# Fitting a minibinder to an alcohol dehydrogenase

This site on an alcohol dehydrogenase from Actinomycetes poses a mixed chemical problem. A binder has to cover aromatic rings and pair with a strand edge, while replacing the hydrogen bonds that nearby polar groups would otherwise make with water.

The target sequence: MLIPVPAGVDPVSIASLSDNIPDGWRAVVPFADELAALDPVDRRVLVFGRLSIGLYAAAFAAALGAHVDYIDTDPQRLAAAEKLGAVAHDVAKPDKSWDPYPVTVHTTADPALLAATLRATWADGVCTDTGIYPEYKVEMPLLPMYTRGVRFVTGRVNARVVIPQILDQLAGGYDLSPAVDTVVPWEEAPSAWPAMTGKTVFTRS

The starting minibinder, 79 residues long: SFYRILKKSRKMAKKYELIRLGDDYAILKDKDGNLIVIDPSGKIVLSVDSSFSDLFLNSENINIFSYGDILLIALEKLD

Computed backbone of the complex, before any changes:
């Protein structure tokens, strides 16, 4: 069944509503109440970005009023994260001097970066991993996780359940369009695609 | 569901090779390299000739969204 798109929401900005957008949403918004219960200075979210999922997680975290540190090495995604309300960092991993975070999001498929994200997660904090790993098993720092009581969340997002809530939030004026790098008519896709990088939305009428 | 459609459709198995299976769509290729995208009910939502193959084979993510009479196809490419 079609869900109506609210007035003022650009359909291009939500082309990933079936998967990538809900995957970012579920990493952050379920923890909104525990973020809001913290002192404002402690309302901090760390996002390890790689694909558009990280940008969406950063966007939803910023919309909650959290301070968002977004980590990537891709210039296009770093710029998009800034437009979405995050502080973007061109680094491979968090600096050891950074205070830990109550909410962390890991979106890469790199086990070492997952471990770094888990170690950056605050005592009794939550780390959501959206990564899909080519390896069947990955190492995890279970002793520090146990000692600090870190909650670890993985699994496929149940996108259909959360879409109405996402659309209500976007109707309030929040703009996800910075996560889309290029918009191209569908008929031009074969000639345009070889030169594309990042996230492209193709439109077919 | 895709599992039920793919499991029970001998006609699909004869005509098409499964290229990619996602949560909301499956992508199938015929012997000439033409592609179809089907939804969980088995409805064809997109049919394309082989010139579109690279888009679907080399994308990190594929998201398809219908808005009125418009189809939006979101693809991602890593550097």
């Amino acid at each position: 069944m079609l869900i109506p798109v609210p007035a003022g929401v650009d359909p291009v900005s939500i082309a990933s509503l079936s998967d990538n957008i809900p995957d970012g949403w579920r990493a952050v918004v379920p923890f909104a109440d525990e973020l809001a219960a913290l002192d404002p200075v402690d309302r901090r979210v760390l996002v390890f970005g790689r694909l558009s999922i990280g940008l969406y997680a950063a966007a939803f975290a910023a919309a909650l009023g959290a301070h968002v540190d977004y980590i990537d090495t891709d210039p296009q995604r770093l710029a998009a994260a800034e437009k979405l309300g995050a502080v973007a960092h061109d680094v491979a991993k968090p600096d050891k001097s950074w205070d830990p975070y109550p909410v962390t999001v890991h979106t890469t498929a790199d086990p070492a970066l997952l471990a770094a994200t888990l170690r950056a997660t605050w005592a009794d904090g939550v780390c959501t991993d959206t990564g899909i790993y080519p390896e069947y098993k990955v190492e995890m720092p279970l002793l520090p996780m146990y000692t600090r009581g870190v909650r670890f969340v993985t699994g496929r997002v149940n996108a259909r359940v959360v879409i109405p809530q996402i659309l209500d939030q976007l109707a309030g004026g929040y703009d996800l369009s910075p996560a889309v790098d290029t918009v191209v008519p569908w008929e031009e896709a074969p000639s345009a695609w070889p030169a594309m990088t990042g996230k492209t939305v193709f439109t077919r009428s | 569901s895709f599992y039920r459609i793919l499991k029970k459709s001998r006609k699909m198995a004869k005509k098409y090779e499964l290229i990619r299976l996602g949560d909301d769509y499956a992508i199938l290729k015929d012997k000439d390299g033409n592609l179809i995208v089907i939804d969980p009910s088995g409805k064809i939502v997109l049919s394309v000739d082989s010139s579109f193959s690279d888009l679907f084979l080399n994308s990190e993510n594929i998201n398809i969204f219908s808005y009125g009479d418009i189809l939006l196809i979101a693809l991602e490419k890593l550097d």

The binder's last strand pairs with target residues Thr200 to Arg204, and its second helix lies across the target's Trp186 and Trp193. All structures and binding changes here are computed predictions, unconfirmed by experiment. Each design is built from, and compared with, the current lead, the best sequence so far.

## Design 1: asparagine 63 to glutamine, leucine 71 to alanine, glutamate 76 to valine

These mutations are predicted to impair binding severely. The binder's Asn63 and Glu76 originally hydrogen-bond to the target's Asn20 and Ser52, respectively. The variant cannot be placed reliably, so the cause is unresolved, and the starting sequence stays.

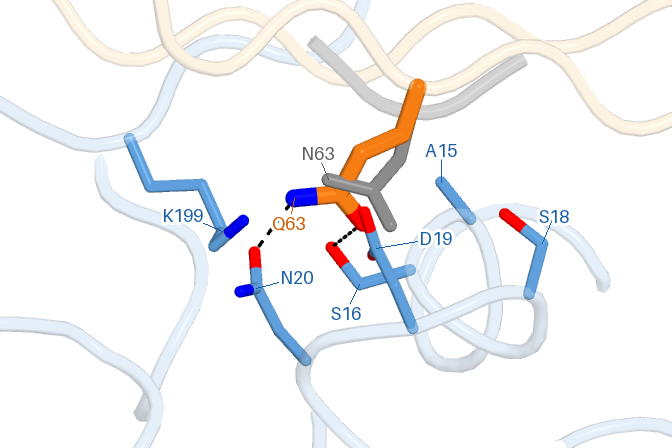
Asparagine 63 to glutamine near target Asp19 and Asn20, with the old side chain gray, the new one orange and target residues blue. Here and below, any dashes link polar atoms that lie close in one sampled model; the discussion ignores those that don't recur across predictions.

## Design 2: leucine 28 to phenylalanine

The modelled interaction gets stronger, and this design becomes the current lead. Neither side chain makes steady contact with the target, but elsewhere the binder's Phe2 now rests against target Arg156, and its Leu71 against target Arg204. The larger ring may act indirectly, by adjusting the binder's own packing.

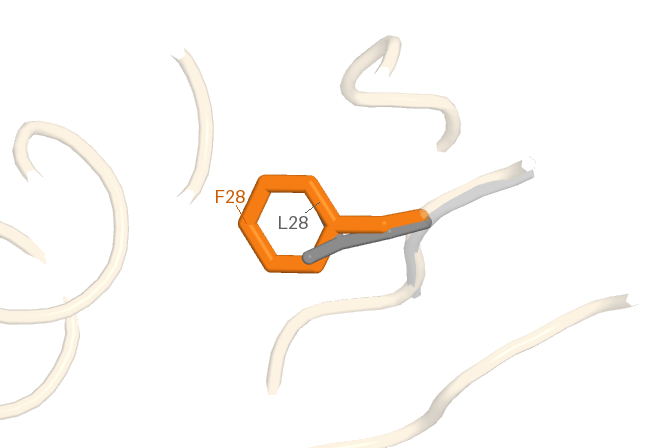
Leucine 28 to phenylalanine, with no target residue near enough to draw.

## Design 3: glutamate 60 to glutamine

Predicted binding is essentially unchanged, so glutamate stays. Both side chains lie against the target's Leu51, suggesting that this contact does not need the charge.

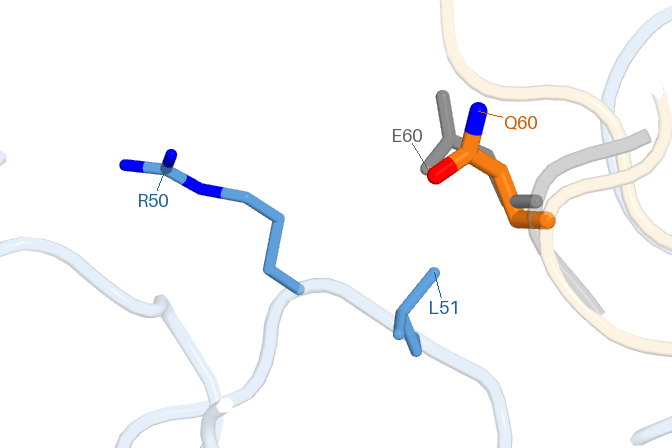
Glutamate 60 to glutamine beside target Arg50 and Leu51.

## Design 4: leucine 46 to tryptophan, isoleucine 70 to tryptophan, leucine 71 to phenylalanine

This set is expected to reduce affinity sharply. The binder's Trp46 retains target Trp186 and Arg204 as neighbours, and its Trp70 reaches target Pro11 and Thr203. However, binder Phe71 keeps only the backbone bond to Arg204, and the second helix loses contacts with target Ala189 and Pro190. The added bulk may shift the binder.

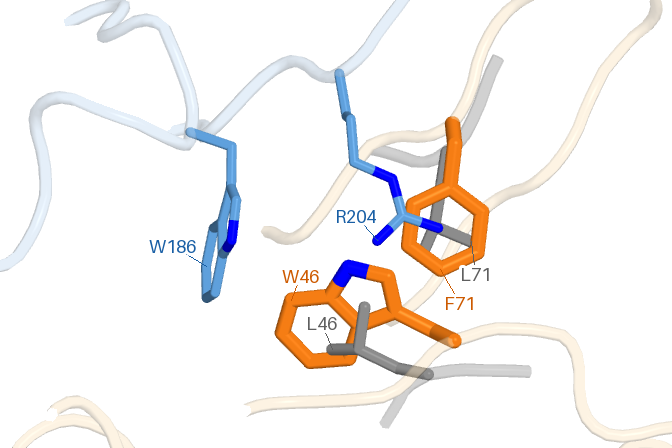
Leucine 71 to phenylalanine and leucine 46 to tryptophan, with target Trp186 and Arg204.

## Design 5: leucine 55 to glutamate, serine 59 to glutamate, serine 66 to glycine

The predicted effect is strongly negative. The binder's Leu55 nestles among target Trp186, Ala189, Trp193 and Phe202, whereas glutamate reaches only Trp193. Binder position 59 loses its own contact with that ring. Carboxylates probably suit this greasy patch poorly, though the glycine could also loosen its strand.

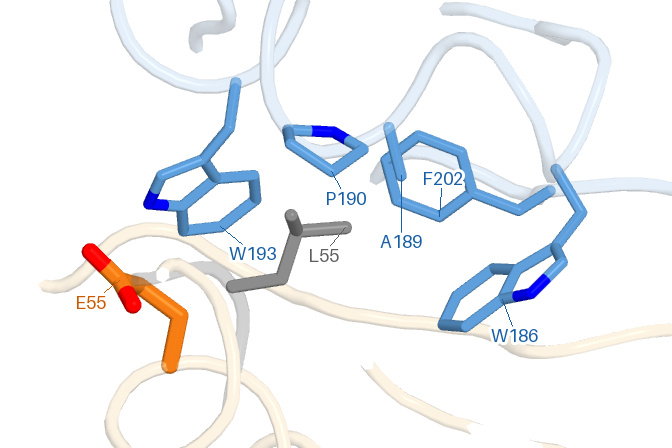
Leucine 55 to glutamate among target Trp186, Ala189, Trp193 and Phe202.

## Design 6: phenylalanine 2 to tyrosine, tyrosine 67 to aspartate, isoleucine 70 to lysine

Together these are predicted to improve binding, and all three join Phe28 in the current lead. Binder Tyr2 stays against target Arg156, binder Asp67 keeps target Pro11 but releases Val5, and binder Lys70 remains peripheral.

The gains appear nearby: the binder's Ser66 forms a backbone hydrogen bond with target Met1, its Phe65 reaches target Ile3, and its Asn63 bonds to target Ser18. That strand may be better seated, though no single mutation can be credited.

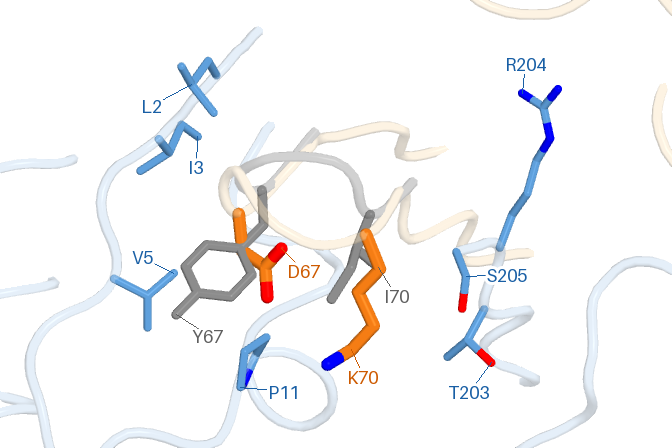
Tyrosine 67 to aspartate and isoleucine 70 to lysine, near target Val5, Pro11 and Arg204.

## Design 7: isoleucine 64 to leucine, lysine 70 to threonine, glutamate 76 to asparagine

The modelled interaction gets much weaker. In the current lead, Glu76 hydrogen-bonds to target Ser52 and forms a salt bridge with target Lys199. A neutral asparagine cannot supply that charge pair, but without a dependable model of the complex, this explanation is tentative.

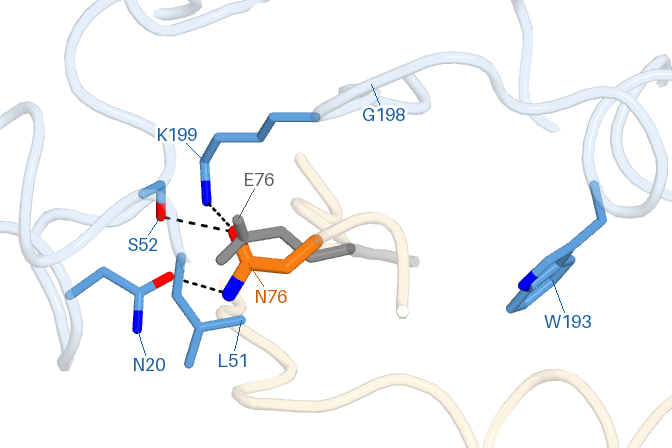
Glutamate 76 to asparagine near target Leu51, Ser52 and Lys199.

## Design 8: tyrosine 2 to phenylalanine, aspartate 67 to tyrosine, leucine 72 to alanine

This combination is predicted to diminish binding greatly. The binder's Leu72 covers target Pro11, Val12 and Val201, while alanine meets only Ala15, probably leaving the patch underfilled. The two reversions may contribute too, and the backbone bond to target Met1 disappears.

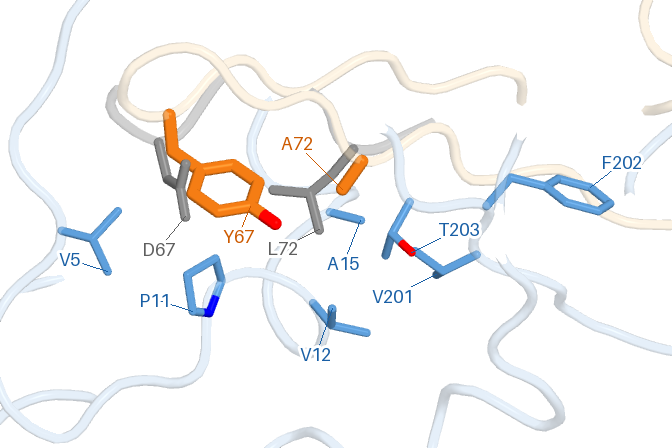
Leucine 72 to alanine and aspartate 67 to tyrosine, with target Pro11, Val12, Ala15 and Val201.

## Design 9: asparagine 63 to valine, isoleucine 64 to leucine, aspartate 67 to asparagine

A large drop in affinity is expected. The binder's Asn63 hydrogen-bonds to target Ser18, Asn20 and the Asp19 backbone, which a valine side chain cannot do. That loss is a plausible cause, although the variant's placement is too uncertain to confirm it.

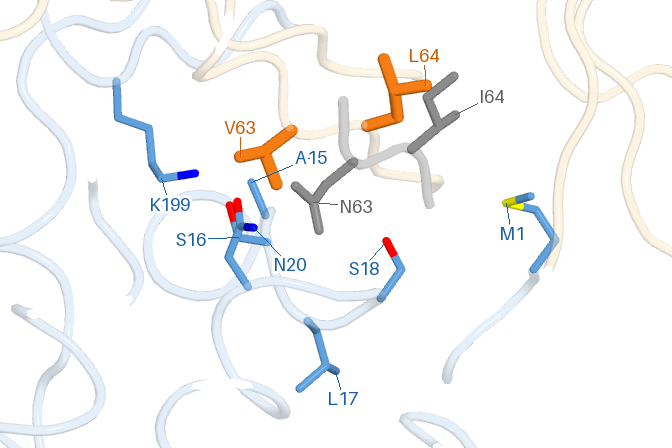
Asparagine 63 to valine and isoleucine 64 to leucine, overlaid on the earlier design's pose near target Met1, Ser18 and Asn20.

## Design 10: aspartate 23 to glutamine, aspartate 39 to methionine, phenylalanine 65 to tyrosine

Here the predicted effect is heavily negative. The binder's Phe65 sits among target Ile3, Val5, Ile14 and Ala15, but tyrosine contacts Met1 instead, perhaps because its hydroxyl is costly to bury. Binder position 23 also loses its salt bridge to target Arg156, so the cause may be shared.

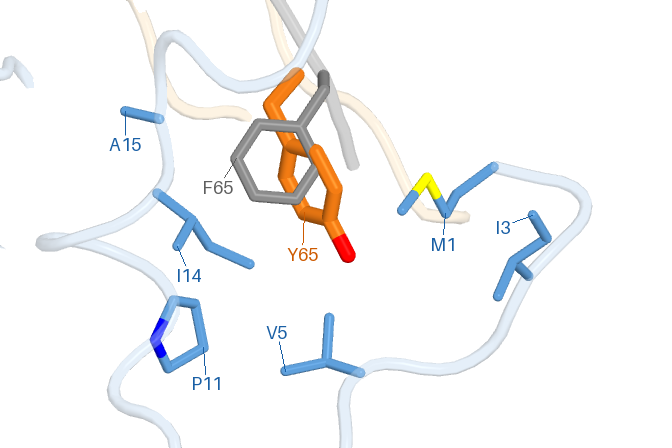
Phenylalanine 65 to tyrosine among target Met1, Ile3, Val5 and Ile14.

## Design 11: leucine 55 to isoleucine

The mutation is predicted to impair binding. Isoleucine keeps leucine's contacts with target Ala189, Trp193 and Phe202 but misses Trp186. Since the two side chains are isomers, shape seems to matter here as well as hydrophobicity.

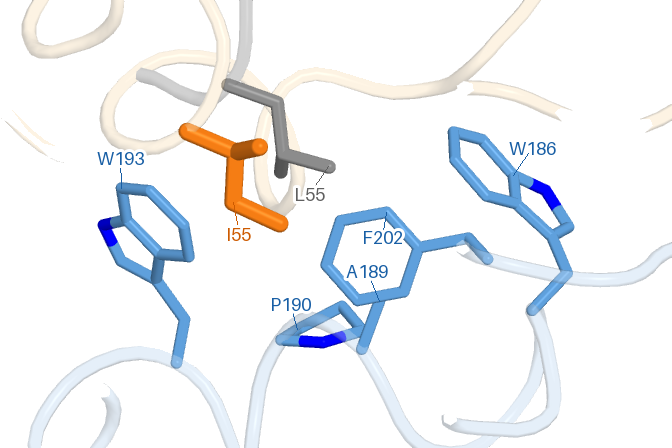
Leucine 55 to isoleucine beside target Trp186, Trp193 and Phe202.

## Design 12: glutamate 60 to leucine, asparagine 63 to glycine, leucine 75 to valine

The modelled interaction becomes far weaker. Binder Leu60 still meets target Leu51, and binder Val75 keeps leucine's contacts while adding target Met196. Glycine, however, erases the hydrogen bonds of the binder's Asn63, making it the likeliest cause, though it is not tested alone.

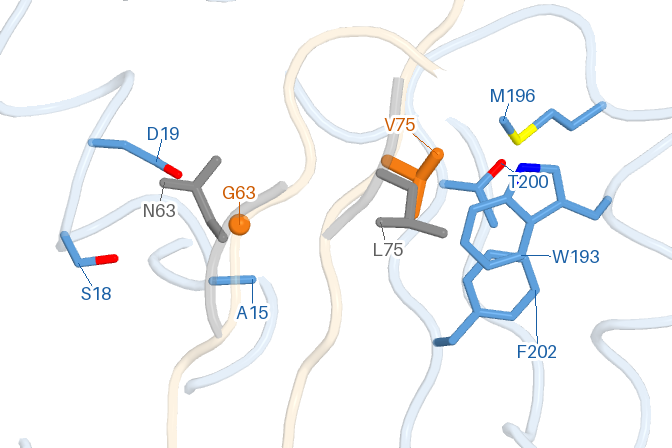
Leucine 75 to valine and asparagine 63 to glycine, with target Asp19, Trp193, Met196 and Phe202.

## Design 13: leucine 55 to alanine, glutamate 60 to asparagine, leucine 78 to isoleucine

These changes are expected to reduce affinity. Binder Ala55 only grazes target Trp193, vacating the patch that leucine fills, which probably contributes. Binder positions 60 and 78 both keep target Leu51, though 78 lets go of target Arg50.

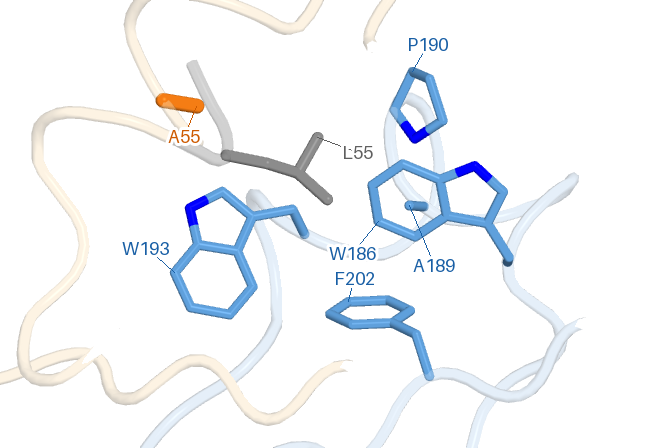
Leucine 55 to alanine facing target Trp186, Ala189 and Trp193.

## Design 14: isoleucine 64 to valine

Removing this one carbon is predicted to diminish binding sharply. The binder's Ile64 only brushes target Met1 and Ser18, and valine makes no lasting contact, so direct contacts hardly explain the size. Neighbouring Asn63 loses its bond to the target's Asn20 backbone, and Phe65 loses target Ile3, hinting that isoleucine positions the binder's strand.

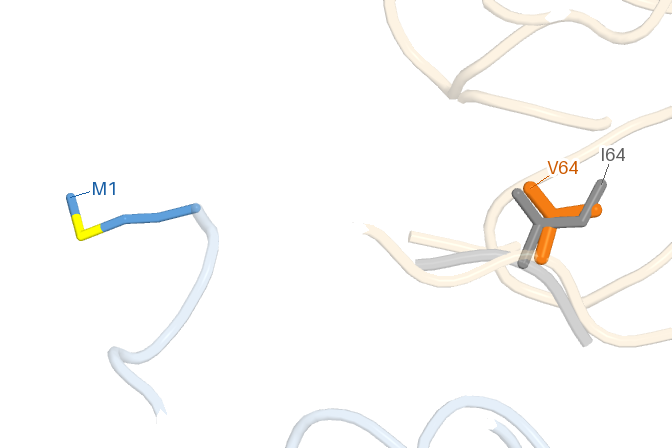
Isoleucine 64 to valine near target Met1.

## Design 15: aspartate 23 to asparagine, leucine 46 to alanine, isoleucine 64 to methionine

The predicted effect is large and negative. Binder position 23 trades its salt bridge with target Arg156 for a hydrogen bond to the target's Ser18 backbone, and binder Ala46 no longer reaches target Trp186. Either loss could matter, as could replacing the binder's sensitive Ile64.

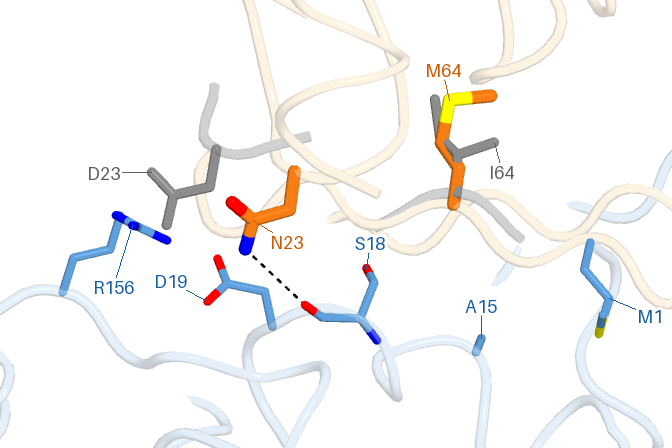
Aspartate 23 to asparagine and isoleucine 64 to methionine, near target Ala15, Ser18 and Arg156.

## Design 16: glutamate 76 to arginine

This charge reversal is predicted to impair binding severely. Glutamate engages target Ser52 and Lys199, whereas arginine would bring a longer, positive side chain toward that lysine. Repulsion or crowding is a reasonable inference, but no trustworthy bound arrangement emerges.

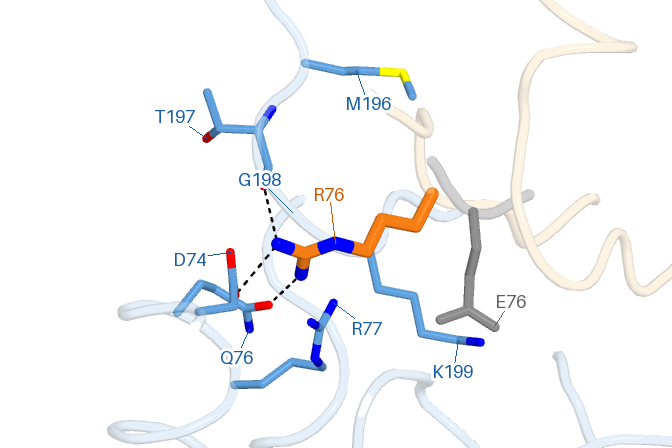
Glutamate 76 to arginine, with target Asp74, Gly198 and Lys199.

## The overall best design

Design 6 has the strongest predicted binding. It carries leucine 28 to phenylalanine, phenylalanine 2 to tyrosine, tyrosine 67 to aspartate and isoleucine 70 to lysine.

Its sequence: SYYRILKKSRKMAKKYELIRLGDDYAIFKDKDGNLIVIDPSGKIVLSVDSSFSDLFLNSENINIFSDGDKLLIALEKLD

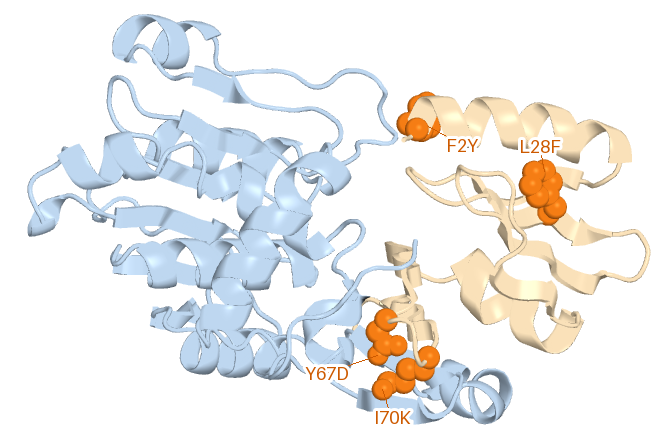
The final complex, with the target pale blue, the binder pale orange and side chains that differ from the start as orange spheres.

## What this target wants from a binder

The predictions favor backbone pairing in two places: binder residues 71 to 77 along target Gly198 to Arg204, and binder Ser66 against the target's N-terminus. Around this frame they favor fitted hydrophobic side chains, most clearly leucine at binder position 55 against target Trp186 and Trp193. Combined mutations suggest the same for the binder's Phe65 and Leu72, while its Ile64 and Phe28 appear to help indirectly.

Among the binder's polar residues, the models favor Glu76 facing target Ser52 and Lys199 and, less certainly, Asn63 beside target Ser18 to Asn20 and Asp23 opposite target Arg156. Binder position 60 accepts glutamate or glutamine.

The clearest binder changes to avoid are arginine at 76, valine at 64 and isoleucine at 55. The predictions also disfavor combinations that put charge on the tryptophan patch, shrink the contacting leucines, or add bulky aromatics at binder positions 46, 70 and 71 together.